A histidine, the residue on which HPr proteins carry a phosphoryl group, sits in a loop at the edge of this binding site, next to a helical surface rich in leucine. The target is an HPr family phosphocarrier protein from Lentisphaerota, and its designed partner is a 63-residue minibinder with three helices. All structures and outcomes here are computed, and none is measured in an experiment.

Target sequence: MKISSDGCGRIAREFYLQNKRGLHLRLAGEIAKVATRYNAEVKLVAGGHAADAKSALALLTLAATPGSRLVLVGEGQQASEAVNFLVEFITSQDRES

Starting binder sequence: MSEKELRKEYFKTVKKIAKKLGEPMTEEEIAITSEAIFEATKKNHGEAGLERKLREMREFLAQ

Co-folded model of the target and the binder:
């Protein structure tokens, strides 16, 4: 996983989507629910396309495949908390059988 | 199922999902979003992925 921060309350973390179902609707809905709890803008980026992580339907527009490189980008007061939690949350879903 | 038929099913299904999730969306927003999902799915998962994604979305609605 890679972390970068530009010092303006913006953070980005790179990770790989290992869930064999990809970025499917149930996962997108859980991401949106979690992201909404934070005082930060959160975007998920795949293949150069960014989607608001607080909208499950926006996340589905990425159609990310298993194995895709994804980047979570957060900006705002709770950006680090949101991004770090979401990366762990999403990668924990990869371990469910 | 043809792509034309699938696009119509994507529109209908996304509309229902928006309602279930409580995301208020106009007809125009649903059309734009469902088309974006369709095109991205075709690009990233191929034509075989289009019907599979539709089934996944319908499964979500059925719970």
């Amino acid at each position: 996983m890679k972390i970068s921060s530009d010092g303006c309350g913006r953070i980005a973390r790179e990770f790989y989507l290992q869930n064999k179902r990809g970025l499917h609707l149930r996962l997108a809905g859980e991401i949106a629910k979690v992201a909404t709890r934070y005082n930060a803008e959160v975007k998920l980026v795949a293949g150069g396309h960014a989607a608001d992580a607080k909208s499950a339907l926006a996340l589905l527009t990425l159609a990310a495949t298993p194995g895709s490189r994804l980047v979570l980008v957060g900006e705002g007061q709770q950006a680090s908390e949101a991004v770090n939690f979401l990366v762990e949350f999403i990668t924990s879903q990869d371990r469910e059988s | 199922m043809s792509e034309k038929e699938l696009r119509k099913e994507y529109f209908k299904t996304v509309k229902k999902i928006a309602k279930k999730l409580g995301e208020p969306m106009t007809e125009e927003e649903i059309a734009i979003t469902s088309e974006a999902i369709f095109e991205a799915t075709k690009k990233n998962h191929g034509e075989a992925g289009l019907e599979r994604k539709l089934r996944e979305m319908r499964e979500f609605l059925a719970q």

In the starting model, binder Val14 and Ile17 in helix 1 and Thr33 in helix 2 gather around target Leu57. Target Leu25 meets binder Ile17 and, from helix 3, Phe60. Along helix 2, binder Ala36 and Ile37 together cover target Leu60 and Thr61, while binder Asn44 and His45 hydrogen-bond to the target backbone around Ala63. Binder Glu23, in the loop after helix 1, engages target Ser55 and Ala56.

Each round applies an edit to the best design so far, initially the starting binder, and the edit is carried forward only if predicted binding improves.

## Round 1: Leu21Tyr

Applied to this binder, Leu21Tyr is predicted to be highly detrimental to binding. The helix 1 leucine only grazes target Ala56, and with tyrosine there the binder cannot be placed reliably on the target. A long ring with a polar tip may be too bulky for this position.

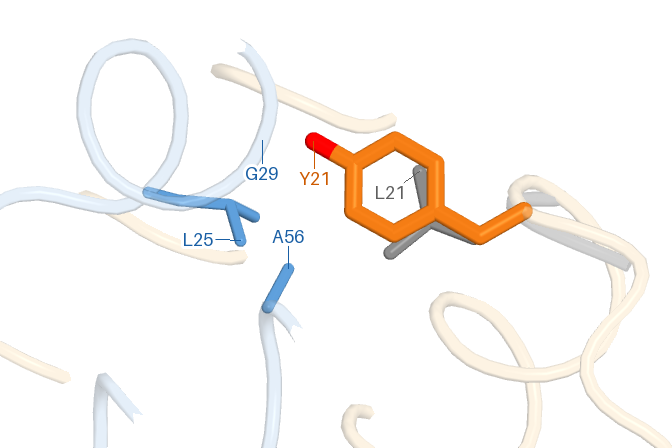
Leu21Tyr near target Leu25, Gly29 and Ala56, with the old side chain in gray, the new one in orange and target residues in blue. The close-ups each come from a single predicted structure, whose polar contacts are dashed; the description keeps to bonds found in a majority of the models.

## Round 2: Glu23Phe

Owing to Glu23Phe, the complex is expected to weaken sharply. The loop glutamate rests against target Ser55 and hydrogen-bonds both to that serine and to the backbone of Ala56. Phenylalanine has no polar group with which to replace these bonds, which may be why the variant finds no convincing position on the target.

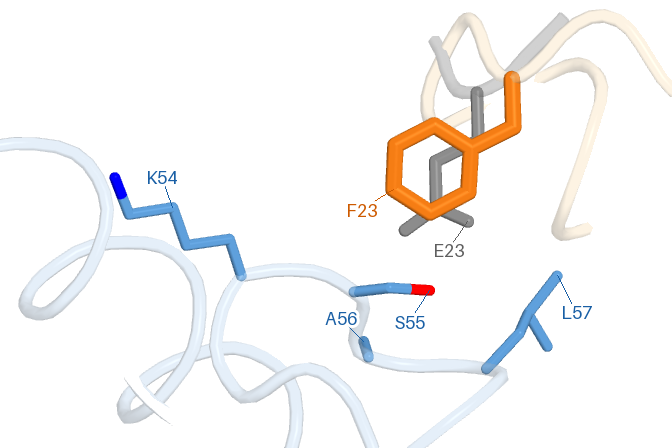
Glu23Phe beside target Lys54, Ser55, Ala56 and Leu57.

## Round 3: Ala18Val

With Ala18Val, predicted binding weakens. Both side chains brush target Leu57 from helix 1, but contacts change elsewhere: binder Glu23 loses its hydrogen bonds to target Ser55 and Ala56, and binder Thr33 no longer rests on target Leu57. The branched valine probably nudges the surfaces out of alignment, so that its neighbours bear the cost.

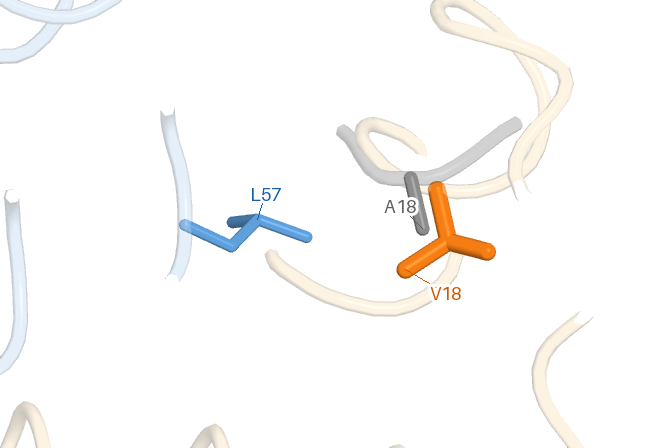
Ala18Val next to target Leu57.

## Round 4: Ala40Leu

When binding is modelled for the Ala40Leu variant, the result is a large loss relative to the best design so far. The helix 2 alanine lightly contacts target Thr61, Leu62 and Ala63, whereas leucine leaves the complex poorly defined. Light contact need not mean spare room, and here the helix may run too close to the target to admit a large side chain.

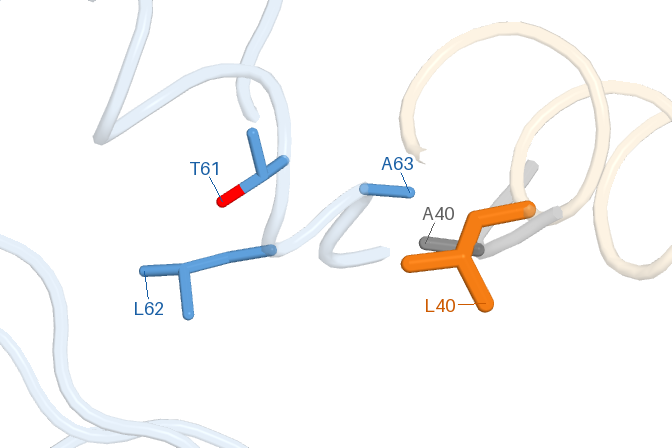
Ala40Leu with target Thr61, Leu62 and Ala63.

## Round 5: Glu56Thr

In the Glu56Thr variant, recognition of the target is predicted to be poorer. From helix 3, glutamate just reaches target Arg21 and the loop histidine, His24, while threonine keeps no consistent contact. The shorter, neutral side chain plausibly gives up both reach and an attraction to the positively charged arginine.

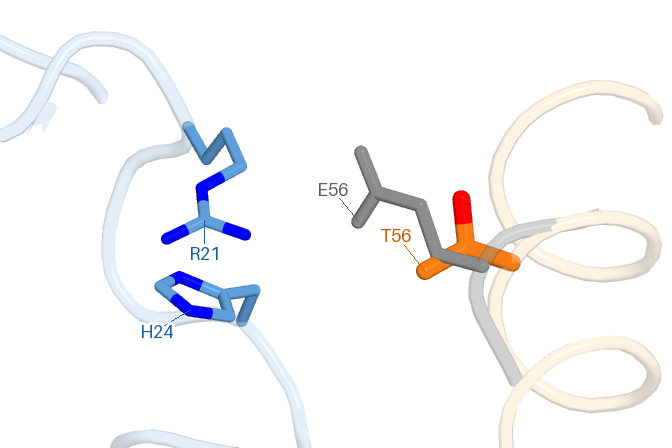
Glu56Thr near target Arg21 and His24.

## Round 6: Glu23Leu

Applied to the starting binder, Glu23Leu is predicted to be detrimental to binding. Leucine is roughly the size of glutamate but cannot accept hydrogen bonds from target Ser55 or the Ala56 backbone. The variant's placement is uncertain, suggesting that filling this space is no substitute for the polar interactions.

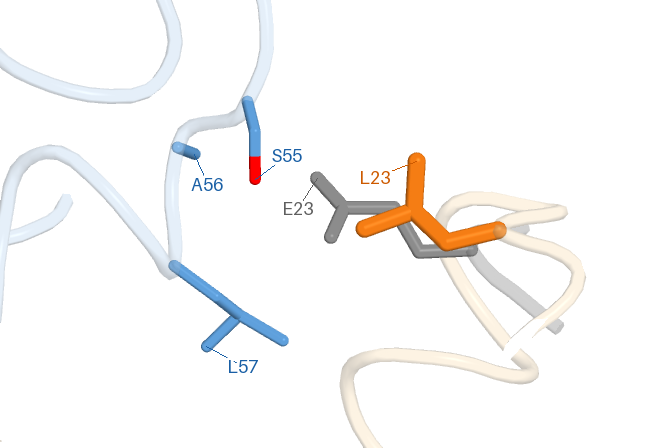
Glu23Leu alongside target Ser55, Ala56 and Leu57.

## Round 7: Glu56Val

Owing to Glu56Val, the modelled complex weakens. Valine replaces the glutamate that skims target Arg21 and His24, and the resulting structure is too uncertain to show new contacts. Valine and threonine share a short, branched shape, so their similar outcomes point to lost length or charge, whether or not a hydroxyl is present.

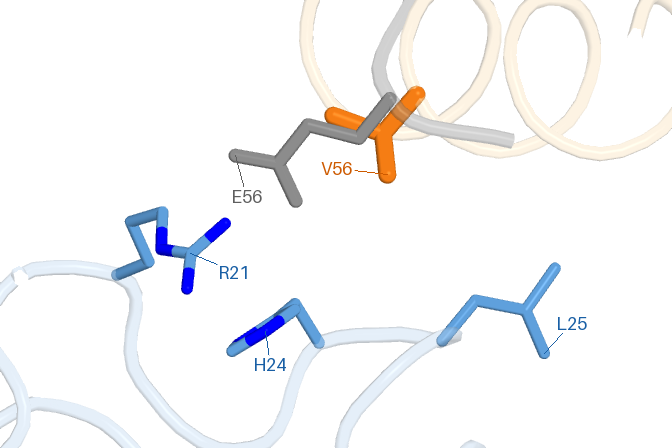
Glu56Val with target Arg21, His24 and Leu25.

## Round 8: His45Gln

With His45Gln, computed binding weakens greatly. The helix 2 histidine hydrogen-bonds to the backbone of target Ala63 and lies against Ala63 and Thr65. Glutamine is also capable of hydrogen bonding, yet yields no dependable bound arrangement. The flat, rigid surface of a ring may be what it lacks.

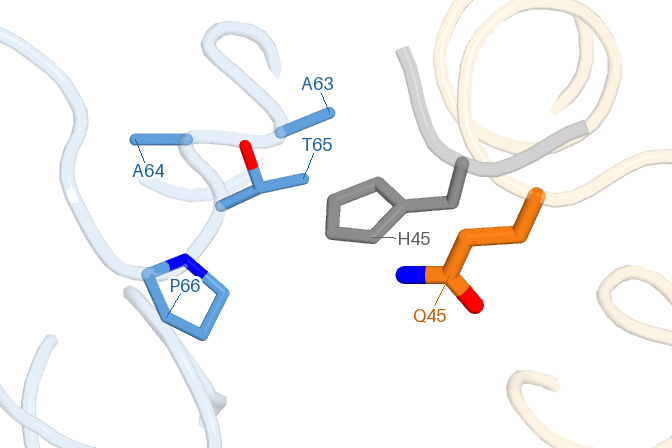
His45Gln beside target Ala63, Ala64, Thr65 and Pro66.

## Round 9: Glu23Gln

For the Glu23Gln variant, the binding prediction is a loss relative to the best design so far. Glutamine nearly copies glutamate's shape, but the binder's position becomes unclear, so the bonds to target Ser55 and Ala56 cannot be confirmed. Charge is the likely difference, since a carboxylate accepts hydrogen bonds from hydroxyl and backbone NH groups more strongly than a neutral amide does.

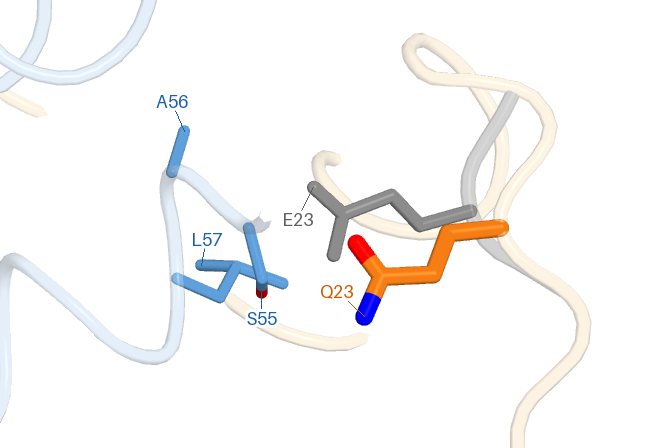
Glu23Gln near target Ser55, Ala56 and Leu57.

## Round 10: Phe60Tyr

In the Phe60Tyr variant, modelled recognition of the target is poorer. Both rings lean on target Leu25 from helix 3, so the contacts do not explain the loss. One possibility is that the added hydroxyl sheds water near a nonpolar surface without finding a partner in return.

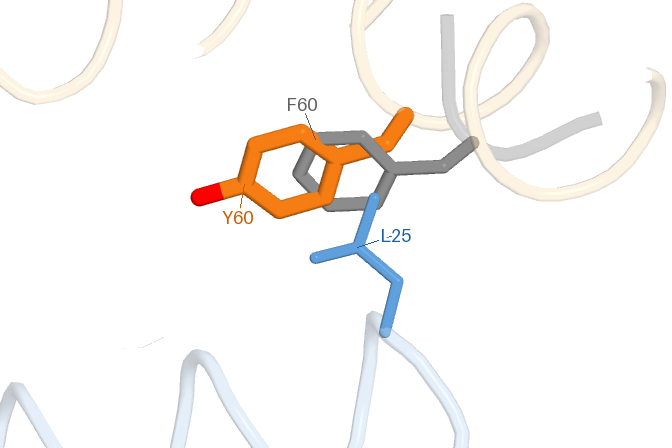
Phe60Tyr next to target Leu25.

## Round 11: Asn44Tyr

Introduced into this binder, Asn44Tyr is predicted to be severely detrimental to binding. The helix 2 asparagine nestles against target Ala63 and hydrogen-bonds to the backbone of Leu62 and Ala63. With tyrosine, no well-defined complex emerges. A compact amide suits exposed backbone, and the much longer phenol probably cannot reproduce its geometry.

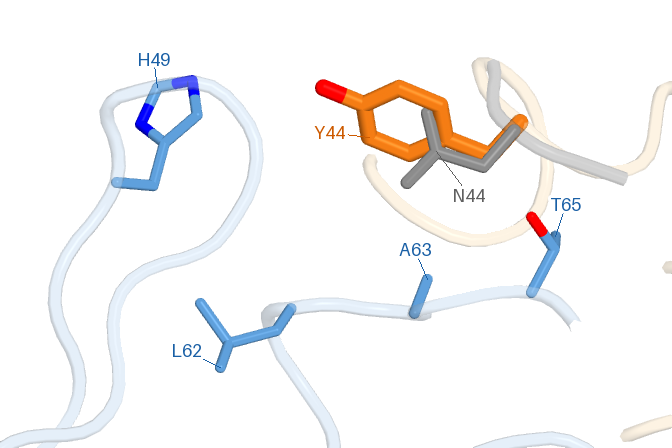
Asn44Tyr with target His49, Leu62, Ala63 and Thr65.

## Round 12: Glu23Trp

Owing to Glu23Trp, the complex is predicted to weaken greatly. The carboxylate that engages target Ser55 and Ala56 gives way to a bulky indole, and the binder has no trustworthy placement. Tryptophan offers a hydrogen-bond donor where this site seems to need an acceptor. The starting binder remains the best design so far.

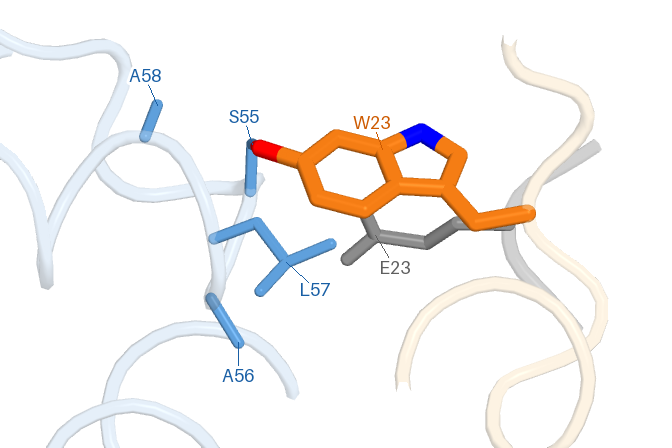
Glu23Trp beside target Ser55, Ala56, Leu57 and Ala58.

## Round 13: Glu29Gln

With Glu29Gln, predicted binding improves greatly. Neither side chain at this helix 2 position makes a lasting contact with the target, so direct contacts do not account for the gain. Removing a negative charge might ease repulsion from binder Glu27 and Glu28 or alter longer-range electrostatics, but both ideas are conjecture. The edit is carried forward.

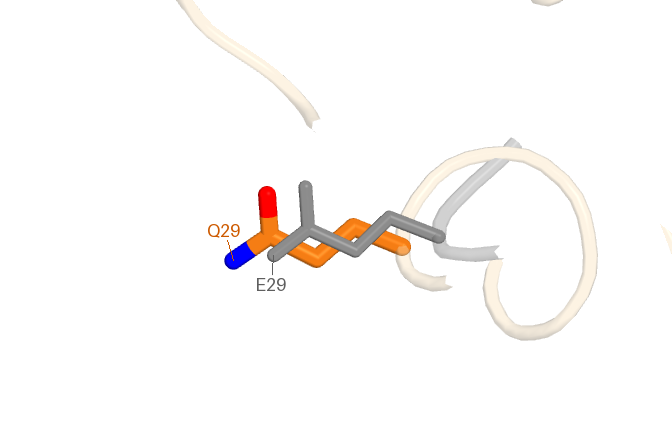
Glu29Gln, with no target residue close enough to be drawn.

## Round 14: Phe60Met

When binding is computed for the Phe60Met variant, the result is a large loss relative to the best design so far, which now carries Gln29. Phenylalanine lies against target Leu25, whereas methionine leaves the binding mode unresolved. Though hydrophobic, its slender, flexible chain may be a poor substitute for a broad ring.

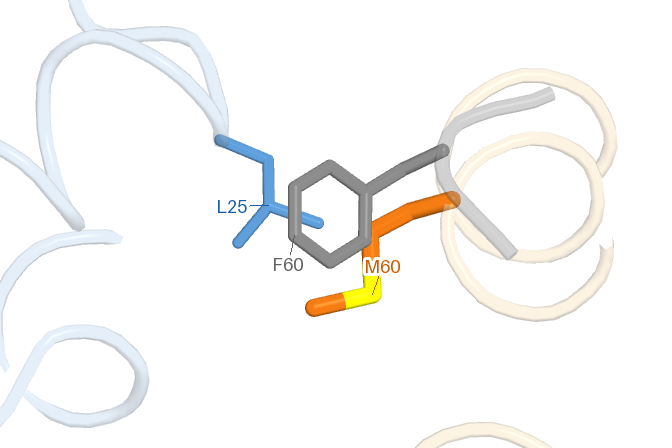
Phe60Met near target Leu25.

## Round 15: Phe60Leu

In the Phe60Leu variant, recognition of the target is expected to be far poorer. The ring facing target Leu25 is again removed, and again no reliable complex results. Taken with the tyrosine and methionine variants, this suggests that binder position 60 prefers a side chain that is both aromatic and nonpolar.

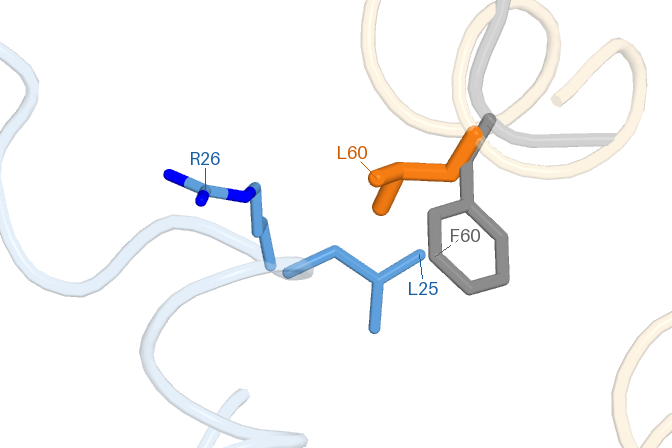
Phe60Leu, with the variant laid onto the earlier design's pose, near target Leu25 and Arg26.

## Round 16: Glu56Ser

Applied to the Gln29 binder, Glu56Ser is predicted to be detrimental to binding. In this background the glutamate rests against target His24, and serine maintains no contact with the target. Binder His45 regains a contact with target Ala63, apparently without compensating. Like threonine and valine, serine seems to lack the necessary reach or charge.

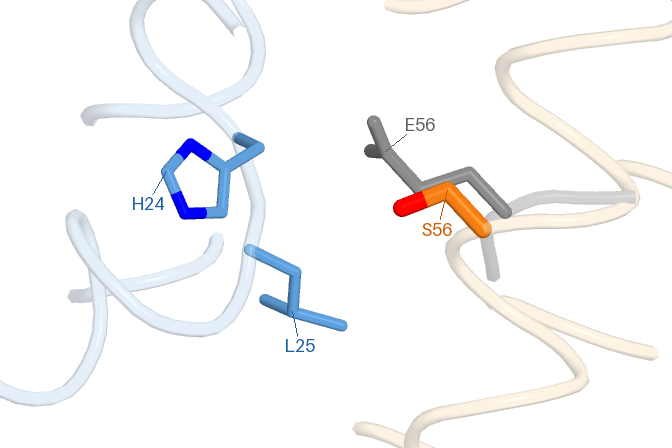
Glu56Ser with target His24 and Leu25.

## Round 17: His45Tyr

Owing to His45Tyr, the modelled complex strengthens. In the best design so far, histidine touches target Thr65 and hydrogen-bonds to the Ala63 backbone. Tyrosine spreads across target Ala63, Thr65 and Pro66 and bonds to the Ala64 backbone instead. A larger ring that retains a polar group appears to suit this loop, consistent with the loss seen for ringless glutamine. The edit is carried forward alongside Glu29Gln.

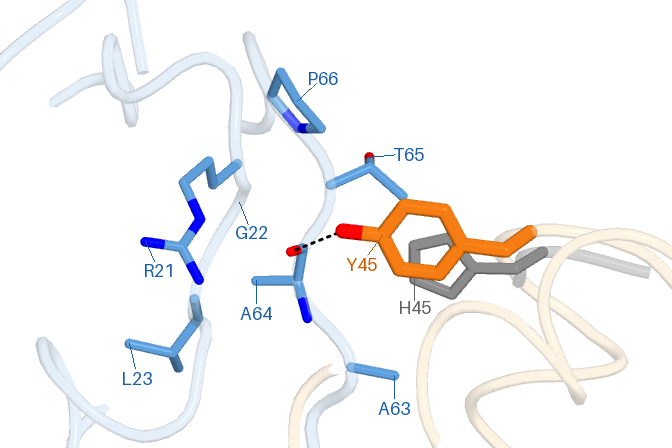
His45Tyr with target Arg21, Gly22, Leu23 and the stretch from Ala63 to Pro66.

## Round 18: Glu23Leu

With Glu23Leu, now made in the binder carrying Gln29 and Tyr45, predicted binding weakens sharply. Leucine settles against target Leu57, but the hydrogen bonds to target Ser55 and Ala56 are gone. Binder Glu56 also loses its contact with target His24 and a hydrogen bond to the Leu25 backbone. These wider losses suggest that binder Glu23 helps align the whole interface, and the glutamate is retained.

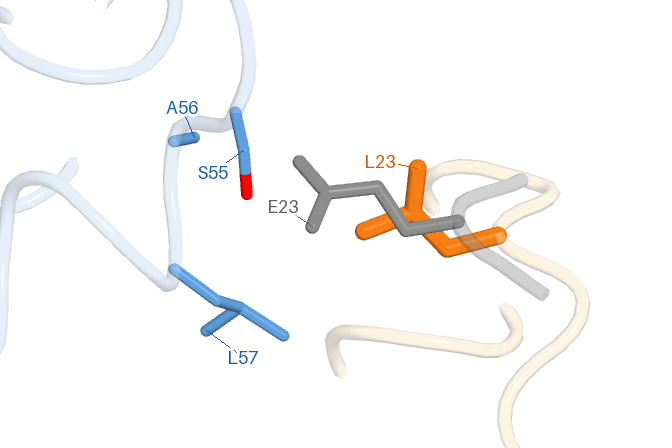
Glu23Leu next to target Ser55, Ala56 and Leu57.

## What the target favors

The best design overall carries Glu29Gln/His45Tyr. It is predicted to bind far better than the starting binder, and its interface is modelled with confidence.

Final binder sequence: MSEKELRKEYFKTVKKIAKKLGEPMTEEQIAITSEAIFEATKKNYGEAGLERKLREMREFLAQ

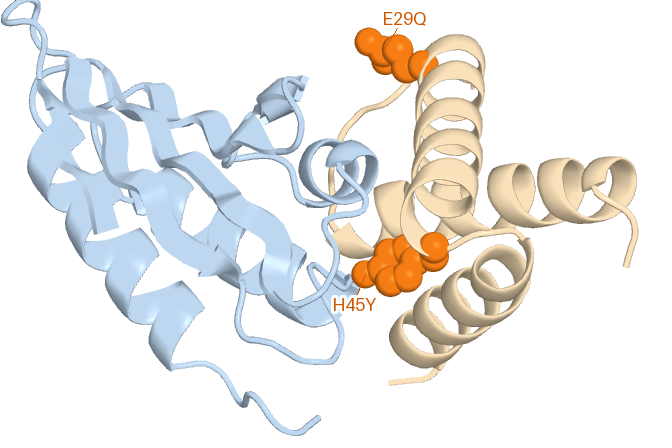
The whole final complex, with the target in pale blue, the binder in pale orange and the side chains changed by Glu29Gln/His45Tyr as orange spheres.

The predictions favor a largely nonpolar centre. Binder Val14, Ile17 and Thr33 surround target Leu57, binder Ala36 and Ile37 cover target Leu60 and Thr61, and binder Ile17, Met57 and Phe60 meet target Leu25. Among these binder positions only 60 is tested, and it prefers phenylalanine to a hydroxylated ring or a nonaromatic chain.

Around that centre, the models favor polar side chains that reach the target's backbone. These are a carboxylate at binder position 23 for target Ser55 and Ala56, a compact amide at 44 for target Leu62 and Ala63, a tyrosine at 45 for the target loop from Ala63 to Pro66, and a long acidic side chain at 56 for target His24 and Leu25. Away from the contact surface, they strongly prefer glutamine to glutamate at binder position 29, for reasons that remain unclear.

The predictions argue against adding bulk at binder Ala18, Leu21, Ala40 or Asn44, removing the ring at 45 or 60, shortening Glu56 to a neutral residue, or giving up the charge of Glu23, even in exchange for a new hydrophobic contact.